An exposed leucine on a β-strand is the most distinctive residue of this site on HypA, the hydrogenase/urease maturation factor of Helicobacter pylori, because it offers a binder both a greasy side chain and a backbone to pair with. The binder here was an antibody Fv. All the structures and effects on binding below came from computational prediction, and none was measured in a lab.

Target sequence: MHEYSVVSSLIALCEEHAKKNQAHKIERVVVGIGERSAMDKSLFVSAFETFREESLVCKDAILDIVDEKVELECKDCSHVFKPNALDYGVCEKCHSKNVIITQGNEMRLLSLEMLAE

Starting Fv: VH: EVQLVQSGAEVKKPGASVKVSCKASGYSFSSYIIHWVRQAPGQGLEWIGGILPKLGTTKYRQKFQGRVTMTADTSTSTVYMELSSLRSEDTAVYYCARDLSYPVDKPMPIRLAVWGQGTLVTVSS VL: DVQVTQSPSSLSASVGDRVTITCRSSQSLLNSYGYNLLSWYLHKPGKAPQLLIYEASNRASGVPDRFSGSGSGTDFTLTISSLQPEDFATYYCMQSYDDIGTFGQGTKVEIK

Structure prediction before any mutation:
Amino acid sequence: MHEYSVVSSLIALCEEHAKKNQAHKIERVVVGIGERSAMDKSLFVSAFETFREESLVCKDAILDIVDEKVELECKDCSHVFKPNALDYGVCEKCHSKNVIITQGNEMRLLSLEMLAE
Amino acid sequence: EVQLVQSGAEVKKPGASVKVSCKASGYSFSSYIIHWVRQAPGQGLEWIGGILPKLGTTKYRQKFQGRVTMTADTSTSTVYMELSSLRSEDTAVYYCARDLSYPVDKPMPIRLAVWGQGTLVTVSS
Amino acid sequence: DVQVTQSPSSLSASVGDRVTITCRSSQSLLNSYGYNLLSWYLHKPGKAPQLLIYEASNRASGVPDRFSGSGSGTDFTLTISSLQPEDFATYYCMQSYDDIGTFGQGTKVEIK
Repeated sequence: MHEYSVVSSLIALCEEHAKKNQAHKIERVVVGIGERSAMDKSLFVSAFETFREESLVCKDAILDIVDEKVELECKDCSHVFKPNALDYGVCEKCHSKNVIITQGNEMRLLSLEMLAE
Repeated sequence: EVQLVQSGAEVKKPGASVKVSCKASGYSFSSYIIHWVRQAPGQGLEWIGGILPKLGTTKYRQKFQGRVTMTADTSTSTVYMELSSLRSEDTAVYYCARDLSYPVDKPMPIRLAVWGQGTLVTVSS
Repeated sequence: DVQVTQSPSSLSASVGDRVTITCRSSQSLLNSYGYNLLSWYLHKPGKAPQLLIYEASNRASGVPDRFSGSGSGTDFTLTISSLQPEDFATYYCMQSYDDIGTFGQGTKVEIK
């Protein structure tokens, strides 16, 4: 299941940061879920609650999920904008086709709260 | 335990610069934002700016832009705040403080959880 | 820039009183993630400030449960349910929208 794979990777990433910071416990995990990520939030939460039990550092962690809207950046004029109904990957300001997605298409770990002891 | 220990009091003349240090211990120094806050006599608290040591990235309140420079030395776990072109209005107690959260991909809101003891900077002719 | 205004500027109270301090922002502090970017601090002369409340309503570690925060958007409240002798101090709200901090002017809580 897609959410299970993503959550497993998320917990591994959290454990990596805990090791790097000599933390024994993570209290809070803040995750951005992009509106175009195709992520089911309730399934993501259920998967996190299941998988955190197998992690020494994450087992008591609170999961905060925030929604991330799609944002685009024109690589030619640096204009940042949101897609509209006619968004075919063209800059709304200068009409360049050199446009990238900067957020809103995936899940991201945004921040952690950790305890060193 | 997490501790922030600041350098001692300073007396400066107008037009000079001051560099205040903040030595951190008890956590992974490079991964948490250190902020600076001051309080002039009879005034409230005023946020100056912050630095993320691992990247050297800074953000300053616009009022201080061009006069403040924050730097970090990861080998000594020390943050510095330098304020130039000092005026009498810069007389204050200067505090460093550590942010509550560990930013990974995006900074979280400012939450000043651990504070240094403060450094009095006096600017007088 | 976002401005925050506290009310009152000072108040006198007795031990055991319920104290309410308000903070009003010039714009909404509710970010796109649903967090209210407001915190409360306690400051006594000669001591460093102490974080009390973050994200409008979350009590910081070690803060007694007589302290509570509420509100959303532009209007926020710090409540001390039963004032103790150690609570006579100056209280500040702080907004942090767009990673720029701004403190309110402070509210001094004095013994009656």

Numbering runs sequentially along each chain rather than by an antibody convention. Binder residues are marked HC (heavy chain) or LC (light chain), and unmarked residues belong to HypA.

In the starting model, CDR-H3 ran alongside the strand carrying that leucine, L110. HC V104, HC D105 and HC K106 made backbone hydrogen bonds with it, and HC Y102 did the same with L112 while reaching H17 and N21 on a helix. Among the charged groups, HC D105 paired with R108, HC R111 with E113, and LC E55 with R28. In CDR-L1, LC Y33 and LC Y35 rested against V66. Each round was compared with the parent sequence, meaning the best design up to that point.

Round 1 set LC Y33N against the parent sequence, and predicted binding was weaker. The tyrosine had lain across V66, E68 and L110 and hydrogen-bonded to E68. With asparagine, the Fv could not be placed reliably. An amide can still form hydrogen bonds, but it probably lacked the reach and surface of the ring.

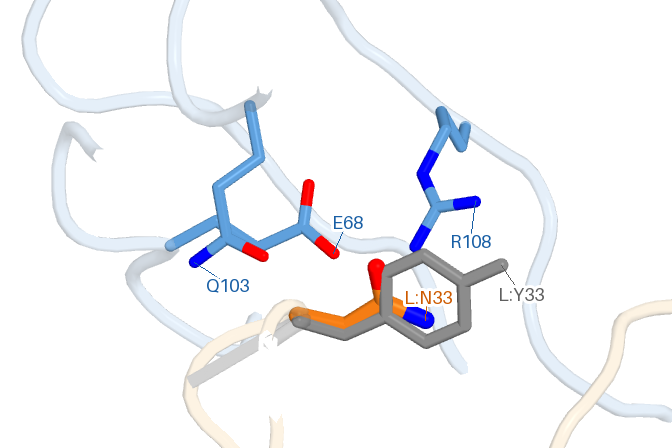
LC Y33N near E68, Q103 and R108, with the old binder laid onto the new pose (old side chain gray, new one orange, target residues blue). Here and below, any dashes link polar atoms that lie close in one sampled model; the text follows the consensus of the predictions, so the two can differ.

With HC S31N/LC Y33N in round 2, the binder's modelled hold on HypA loosened. HC S31, in CDR-H1, had only grazed N21, and the double mutant gave no trustworthy pose. A larger polar group at that edge evidently did not make up for removing the tyrosine, though its own effect was not isolated.

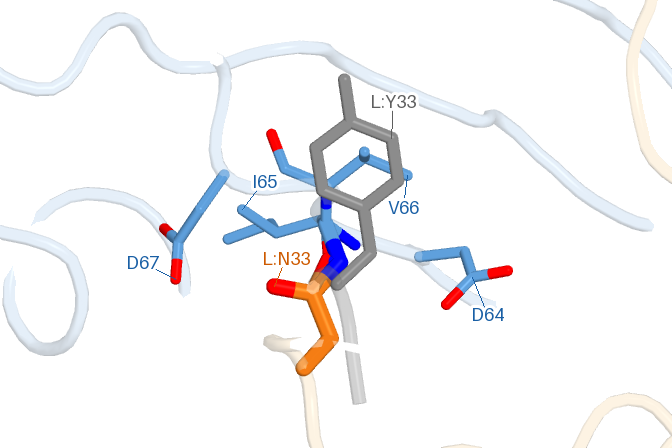
LC Y33N with target D64, I65, V66 and D67, the old binder overlaid on the new pose.

Round 3 assessed HC M108H/R111D, whose computed binding was on par with that of the parent sequence. In CDR-H3, the methionine had packed against V30 and S111, while the arginine had bridged to E113 beside the like-charged R28. Neither replacement kept a steady contact. HC V104 picked up packing with L110 as LC Y33 lost it. Such shifts, plus relief of the repulsion with R28, may have offset the losses. The pair was not kept.

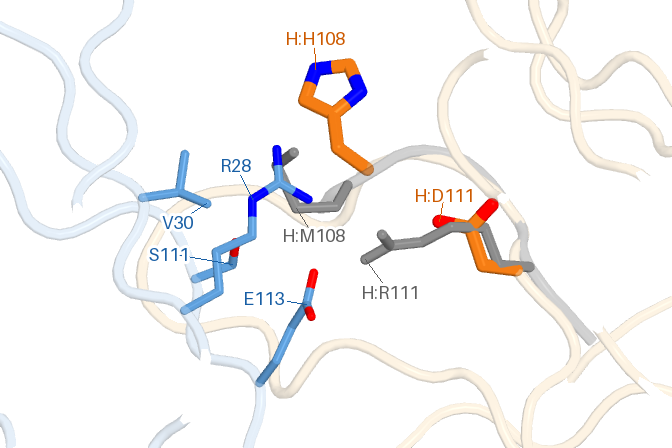
HC M108H/R111D with target R28, V30, S111 and E113.

HC M108T, in round 4, was predicted to be detrimental to binding. Methionine's contact with V30 and S111 gave way to an uncertain complex. Since the previous variant had tolerated losing that contact, the trouble may have been how a β-branched threonine fitted the loop, although the second mutation in round 3 muddied the comparison.

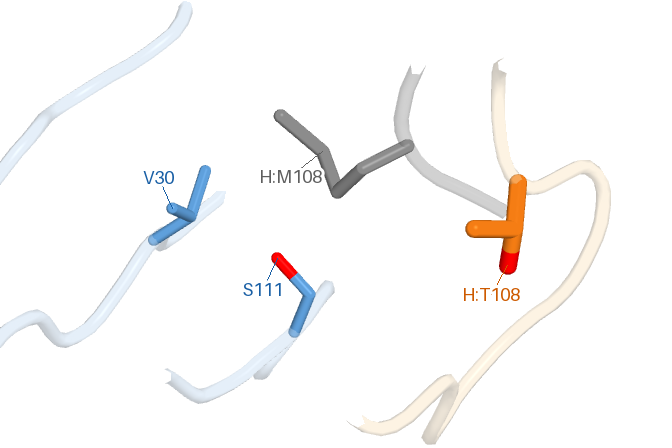
HC M108T beside target V30 and S111.

In round 5, LC Y33I came out weaker than the parent sequence in the prediction, and no dependable pose emerged. Isoleucine is hydrophobic enough for V66 and L110, but it has no flat ring and no hydroxyl for E68. This suggested that greasiness alone was insufficient here.

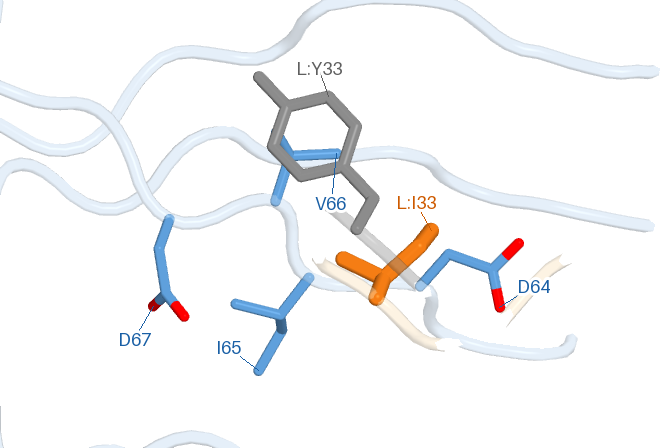
LC Y33I with target D64, I65, V66 and D67, the old binder superposed on the new pose.

With HC D105T/K106G in round 6, the predicted grip slackened. Both original residues had bonded to the L110 backbone, with the aspartate attracted to R108 and the lysine uncomfortably near it. The mutant's placement was unresolved. Losing the salt bridge or making the loop floppier with glycine could each have outweighed removing the repulsion.

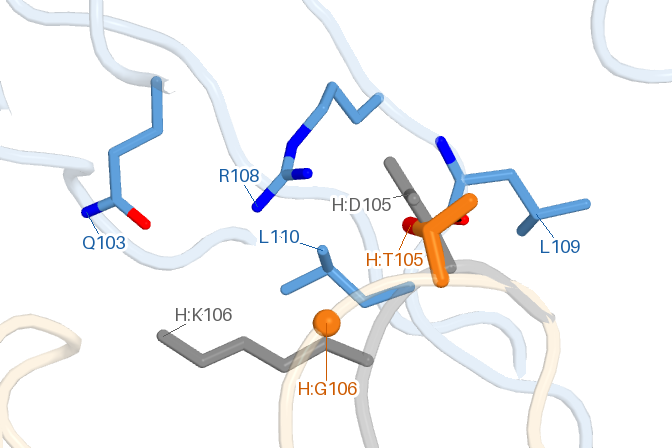
HC D105T/K106G with target Q103, R108, L109 and L110.

The variant in round 7 was LC Y33D, and its expected binding fell below that of the parent sequence. The model was too uncertain to read new contacts from. Aspartate would strip the cover from V66 and L110 and bring a negative charge toward E68, but the missing tyrosine ring was what it shared with asparagine and isoleucine.

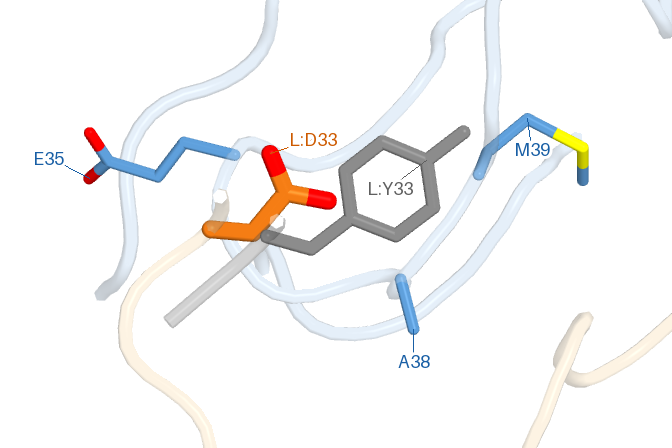
LC Y33D with target E35, A38 and M39, the old binder laid onto the new pose.

For modelled binding, HC S28Q in round 8 was beneficial. This CDR-H1 serine had both touched and hydrogen-bonded to N21, whereas glutamine kept only the packing. The longer side chain may have sat more comfortably against the helix, but the contacts offered no clear reason. The variant became the parent sequence.

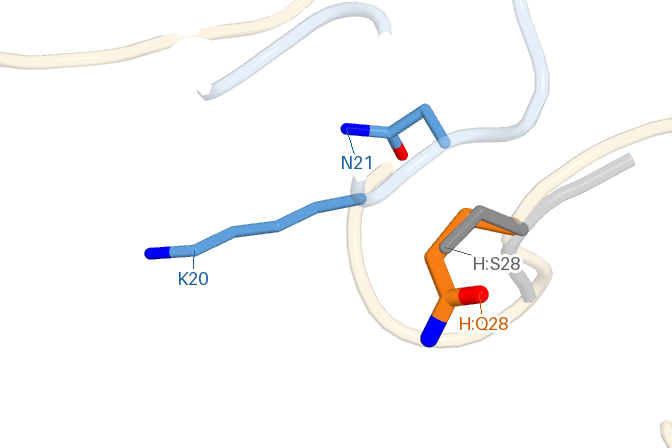
HC S28Q beside target K20 and N21.

Round 9 compared LC N58Q with the new parent sequence, and the two were computed to be about equivalent. The CDR-L2 asparagine had merely brushed R28, and glutamine found no lasting partner. Contacts from HC Q28 to N21 and from HC K106 to Q103 also dropped out without evident cost. This conservative amide swap was not carried forward.

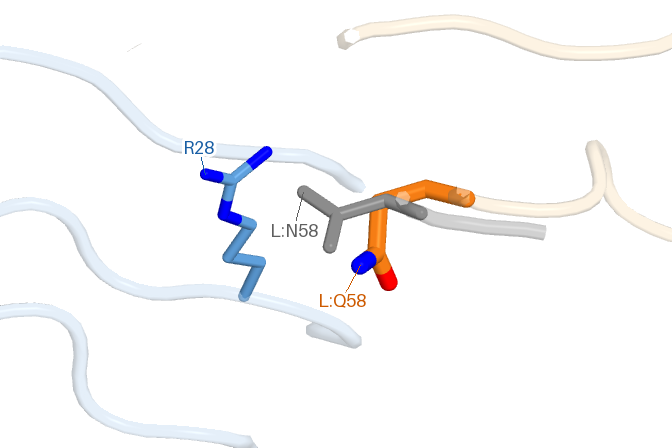
LC N58Q near target R28.

With HC Q28T in round 10, the predicted hold loosened. Threonine packed against N21 and restored a hydrogen bond to it, while the bonds from HC K106 to Q103 and from LC Y35 to D64 disappeared. Both small hydroxyl residues had ranked below glutamine in this background, so a hydrogen bond to N21 was no guarantee of an advantage.

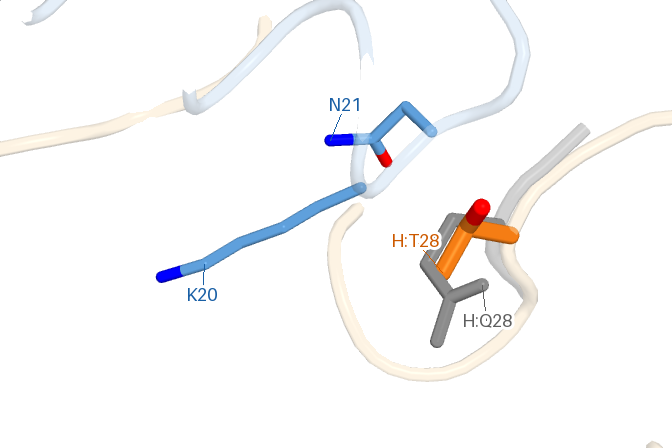
HC Q28T beside target K20 and N21.

Round 11 examined HC Y32M/LC Y35W, whose predicted binding was far weaker than that of the parent sequence. HC Y32 had skimmed N21 and M114, and LC Y35 had bonded to D64 while leaning on V66. No reliable pose remained. Tryptophan is bulkier and lacks the hydroxyl, which could have spoiled that fit, but the blame could not be divided between the mutations.

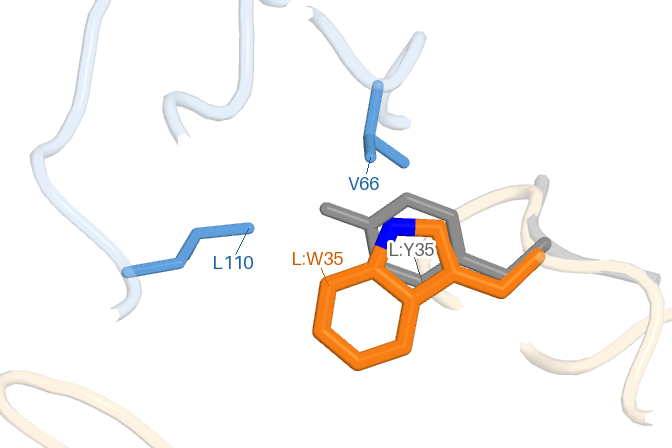
LC Y35W with target V66 and L110, the old binder overlaid on the new pose.

HC Y27M in round 12 was detrimental to computed binding. The tyrosine had made no consistent target contact, and methionine only just reached A116. Next door, HC Q28 gained packing and a hydrogen bond with Q22, while HC K106 lost its bond to Q103. An aromatic here often supports the shape of CDR-H1, so the cost may have been indirect.

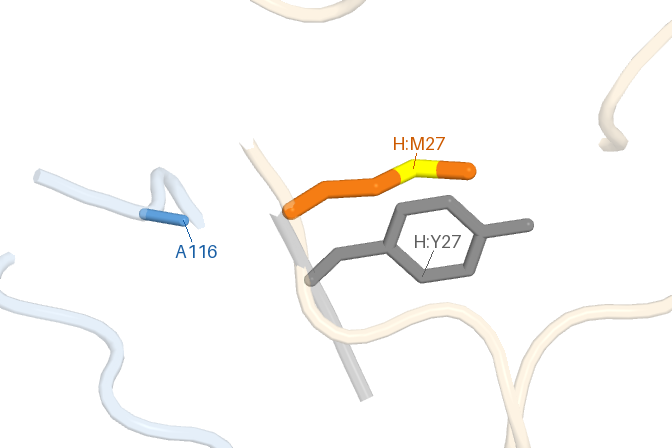
HC Y27M near target A116.

Round 13 put HC Q28S/LC N58R against the parent sequence, and predicted binding was stronger. Serine kept the packing with N21. Arginine, replacing an asparagine that hardly met the target, formed a salt bridge with D64 and lay against R28 despite their like charges. LC Y54 also gained contact with E113. Both mutations were carried forward. Because the serine was a reversion, this design differed from the lower-ranked start only by LC N58R, which pointed to the arginine as helpful in this background.

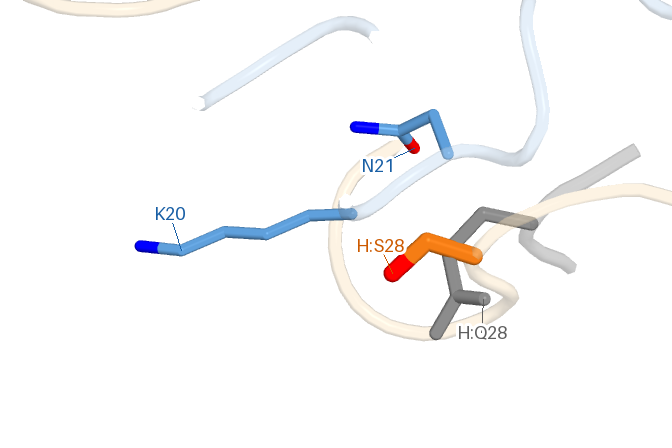
HC Q28S beside target K20 and N21.

With HC M108T/LC Y33N in round 14, the modelled grip weakened. Threonine grazed S111, much as methionine did in this parent sequence. Asparagine still touched V66 but no longer reached E68 or L110, and the backbone bond from HC K106 to L110 was lost, as was the packing of HC L100 against E113. Each mutation had already ranked lower alone, so both may have contributed.

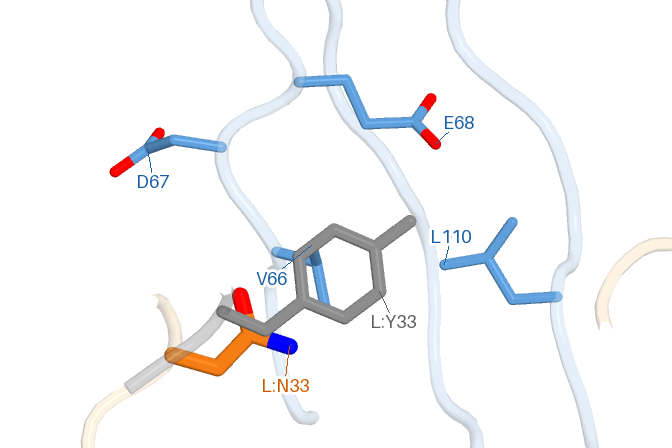
LC Y33N with target V66, D67, E68 and L110.

The subject of round 15 was HC L100K, and its expected binding was level with that of the parent sequence. Lysine preserved leucine's packing against E113 and added salt bridges to E27 and E113. However, HC K106 lost its backbone bond to L110 and LC Y35 its bond to R28. Those losses, with the cost of desolvating a charge, may have cancelled the gain. Leucine stayed.

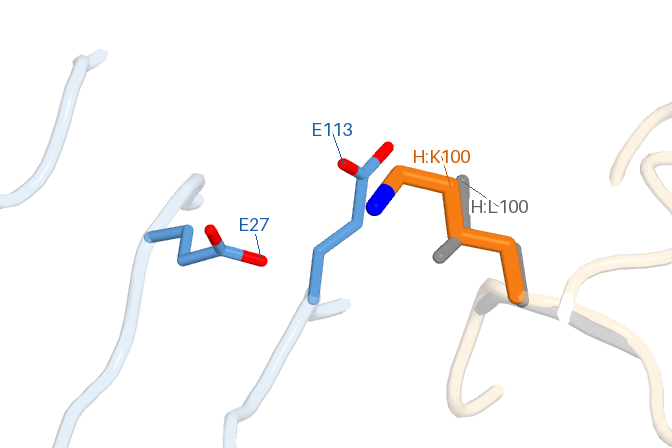
HC L100K with target E27 and E113.

HC R111K in round 16 was predicted to benefit binding. Like arginine, lysine bridged to E113 and sat close to R28, and elsewhere HC K106 gained packing against L110. A smaller cationic group may have fitted this spot better, though the nearly unchanged contacts could not establish that. The lysine joined the parent sequence.

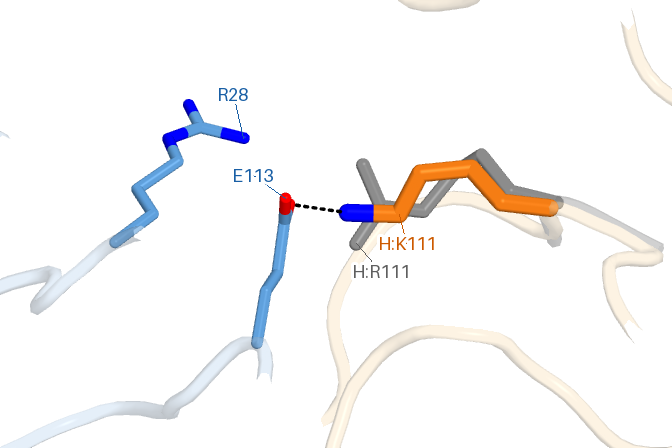
HC R111K with target R28 and E113.

In round 17, HC S101R/LC Y33N was computed to bind far more weakly than the parent sequence. The CDR-H3 serine had lightly touched L112 and E113, and the mutant yielded no convincing pose. A bulky arginine beside the paired backbone may have compounded the loss of the tyrosine from V66, E68 and L110, but it was never tested alone.

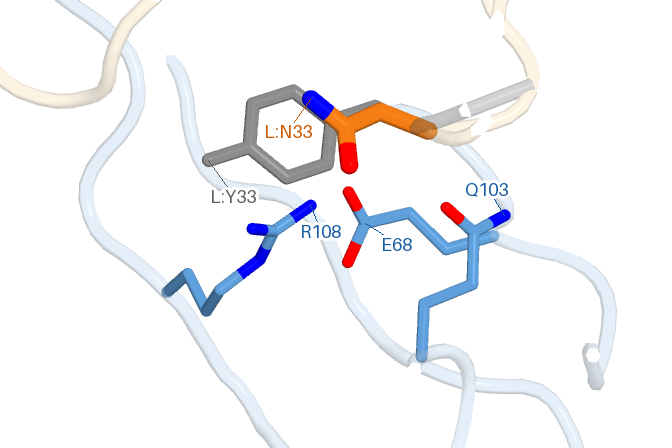
LC Y33N with target E68, Q103 and R108, the old binder superposed on the new pose.

With HC P103I in round 18, the binder's predicted hold tightened. Both proline and isoleucine made only glancing contact with L110 and S111, and HC D105 stopped packing against R108, so the contacts did not explain the gain. Isoleucine favors an extended backbone and may have helped CDR-H3 lie along the target strand. It was carried forward.

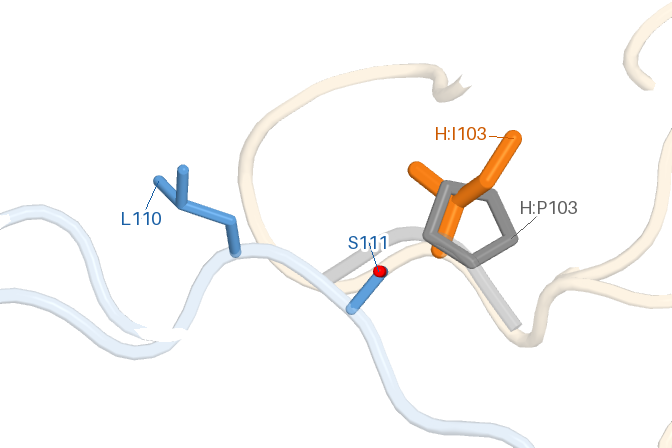
HC P103I beside target L110 and S111.

Round 19 assessed LC R58Q, whose modelled binding was about equal to that of the parent sequence. Glutamine gave up the D64 salt bridge and the packing against R28, but also escaped that residue's positive charge. Meanwhile HC D105 regained its salt bridge with R108. These changes may have balanced, leaving the arginine dispensable in this background. The parent sequence was retained.

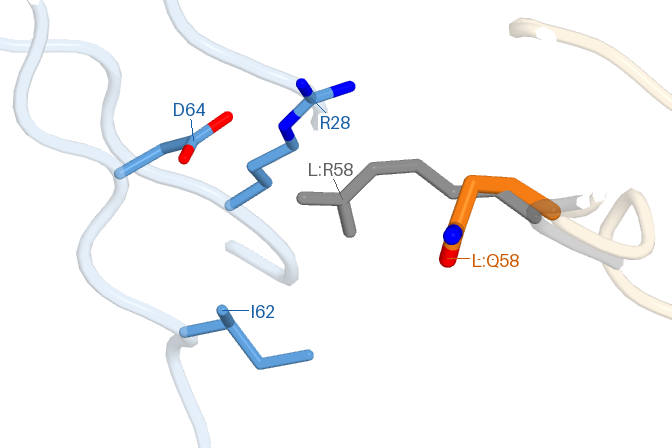
LC R58Q with target R28, I62 and D64.

The best design overall was therefore the one from round 18. It differed from the start by HC P103I/R111K and LC N58R, ranked far above it in predicted binding, and had a confidently modelled interface.

Final Fv: VH: EVQLVQSGAEVKKPGASVKVSCKASGYSFSSYIIHWVRQAPGQGLEWIGGILPKLGTTKYRQKFQGRVTMTADTSTSTVYMELSSLRSEDTAVYYCARDLSYIVDKPMPIKLAVWGQGTLVTVSS VL: DVQVTQSPSSLSASVGDRVTITCRSSQSLLNSYGYNLLSWYLHKPGKAPQLLIYEASRRASGVPDRFSGSGSGTDFTLTISSLQPEDFATYYCMQSYDDIGTFGQGTKVEIK

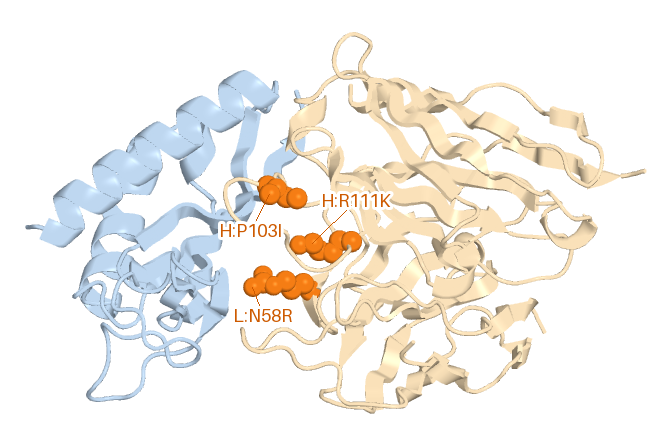
The whole final complex, with HypA pale blue, the Fv pale orange and the side chains that differ from the start as orange spheres.

What the predictions favored against HypA was, first, a CDR-H3 paired backbone to backbone with L110 and L112. That stretch carried an aromatic at HC 102 against H17, N21 and M114, and a small hydrophobe at HC 104 against H17, L109 and L110, although neither position was varied. Between them, isoleucine was preferred to proline at HC 103. They also favored tyrosine at LC 33 to cover V66 and L110 and bond to E68, since asparagine, isoleucine and aspartate all ranked lower.

Around the mixed charges of R28, D64 and E113, the best model had an acid at LC 55, tyrosine at LC 35, and lysine in preference to arginine at HC 111. Extra salt bridges were unreliable gains: arginine at LC 58 helped in one background but was matched by glutamine in another, and lysine at HC 100 did no better than leucine. Near N21, glutamine at HC 28 outranked serine and threonine as a single change, but was never combined with arginine at LC 58.

Besides replacing LC Y33, the predictions argued against threonine at HC 108, methionine at HC 27 and the HC D105T/K106G pair, and most strongly against the combinations HC Y32M/LC Y35W and HC S101R/LC Y33N.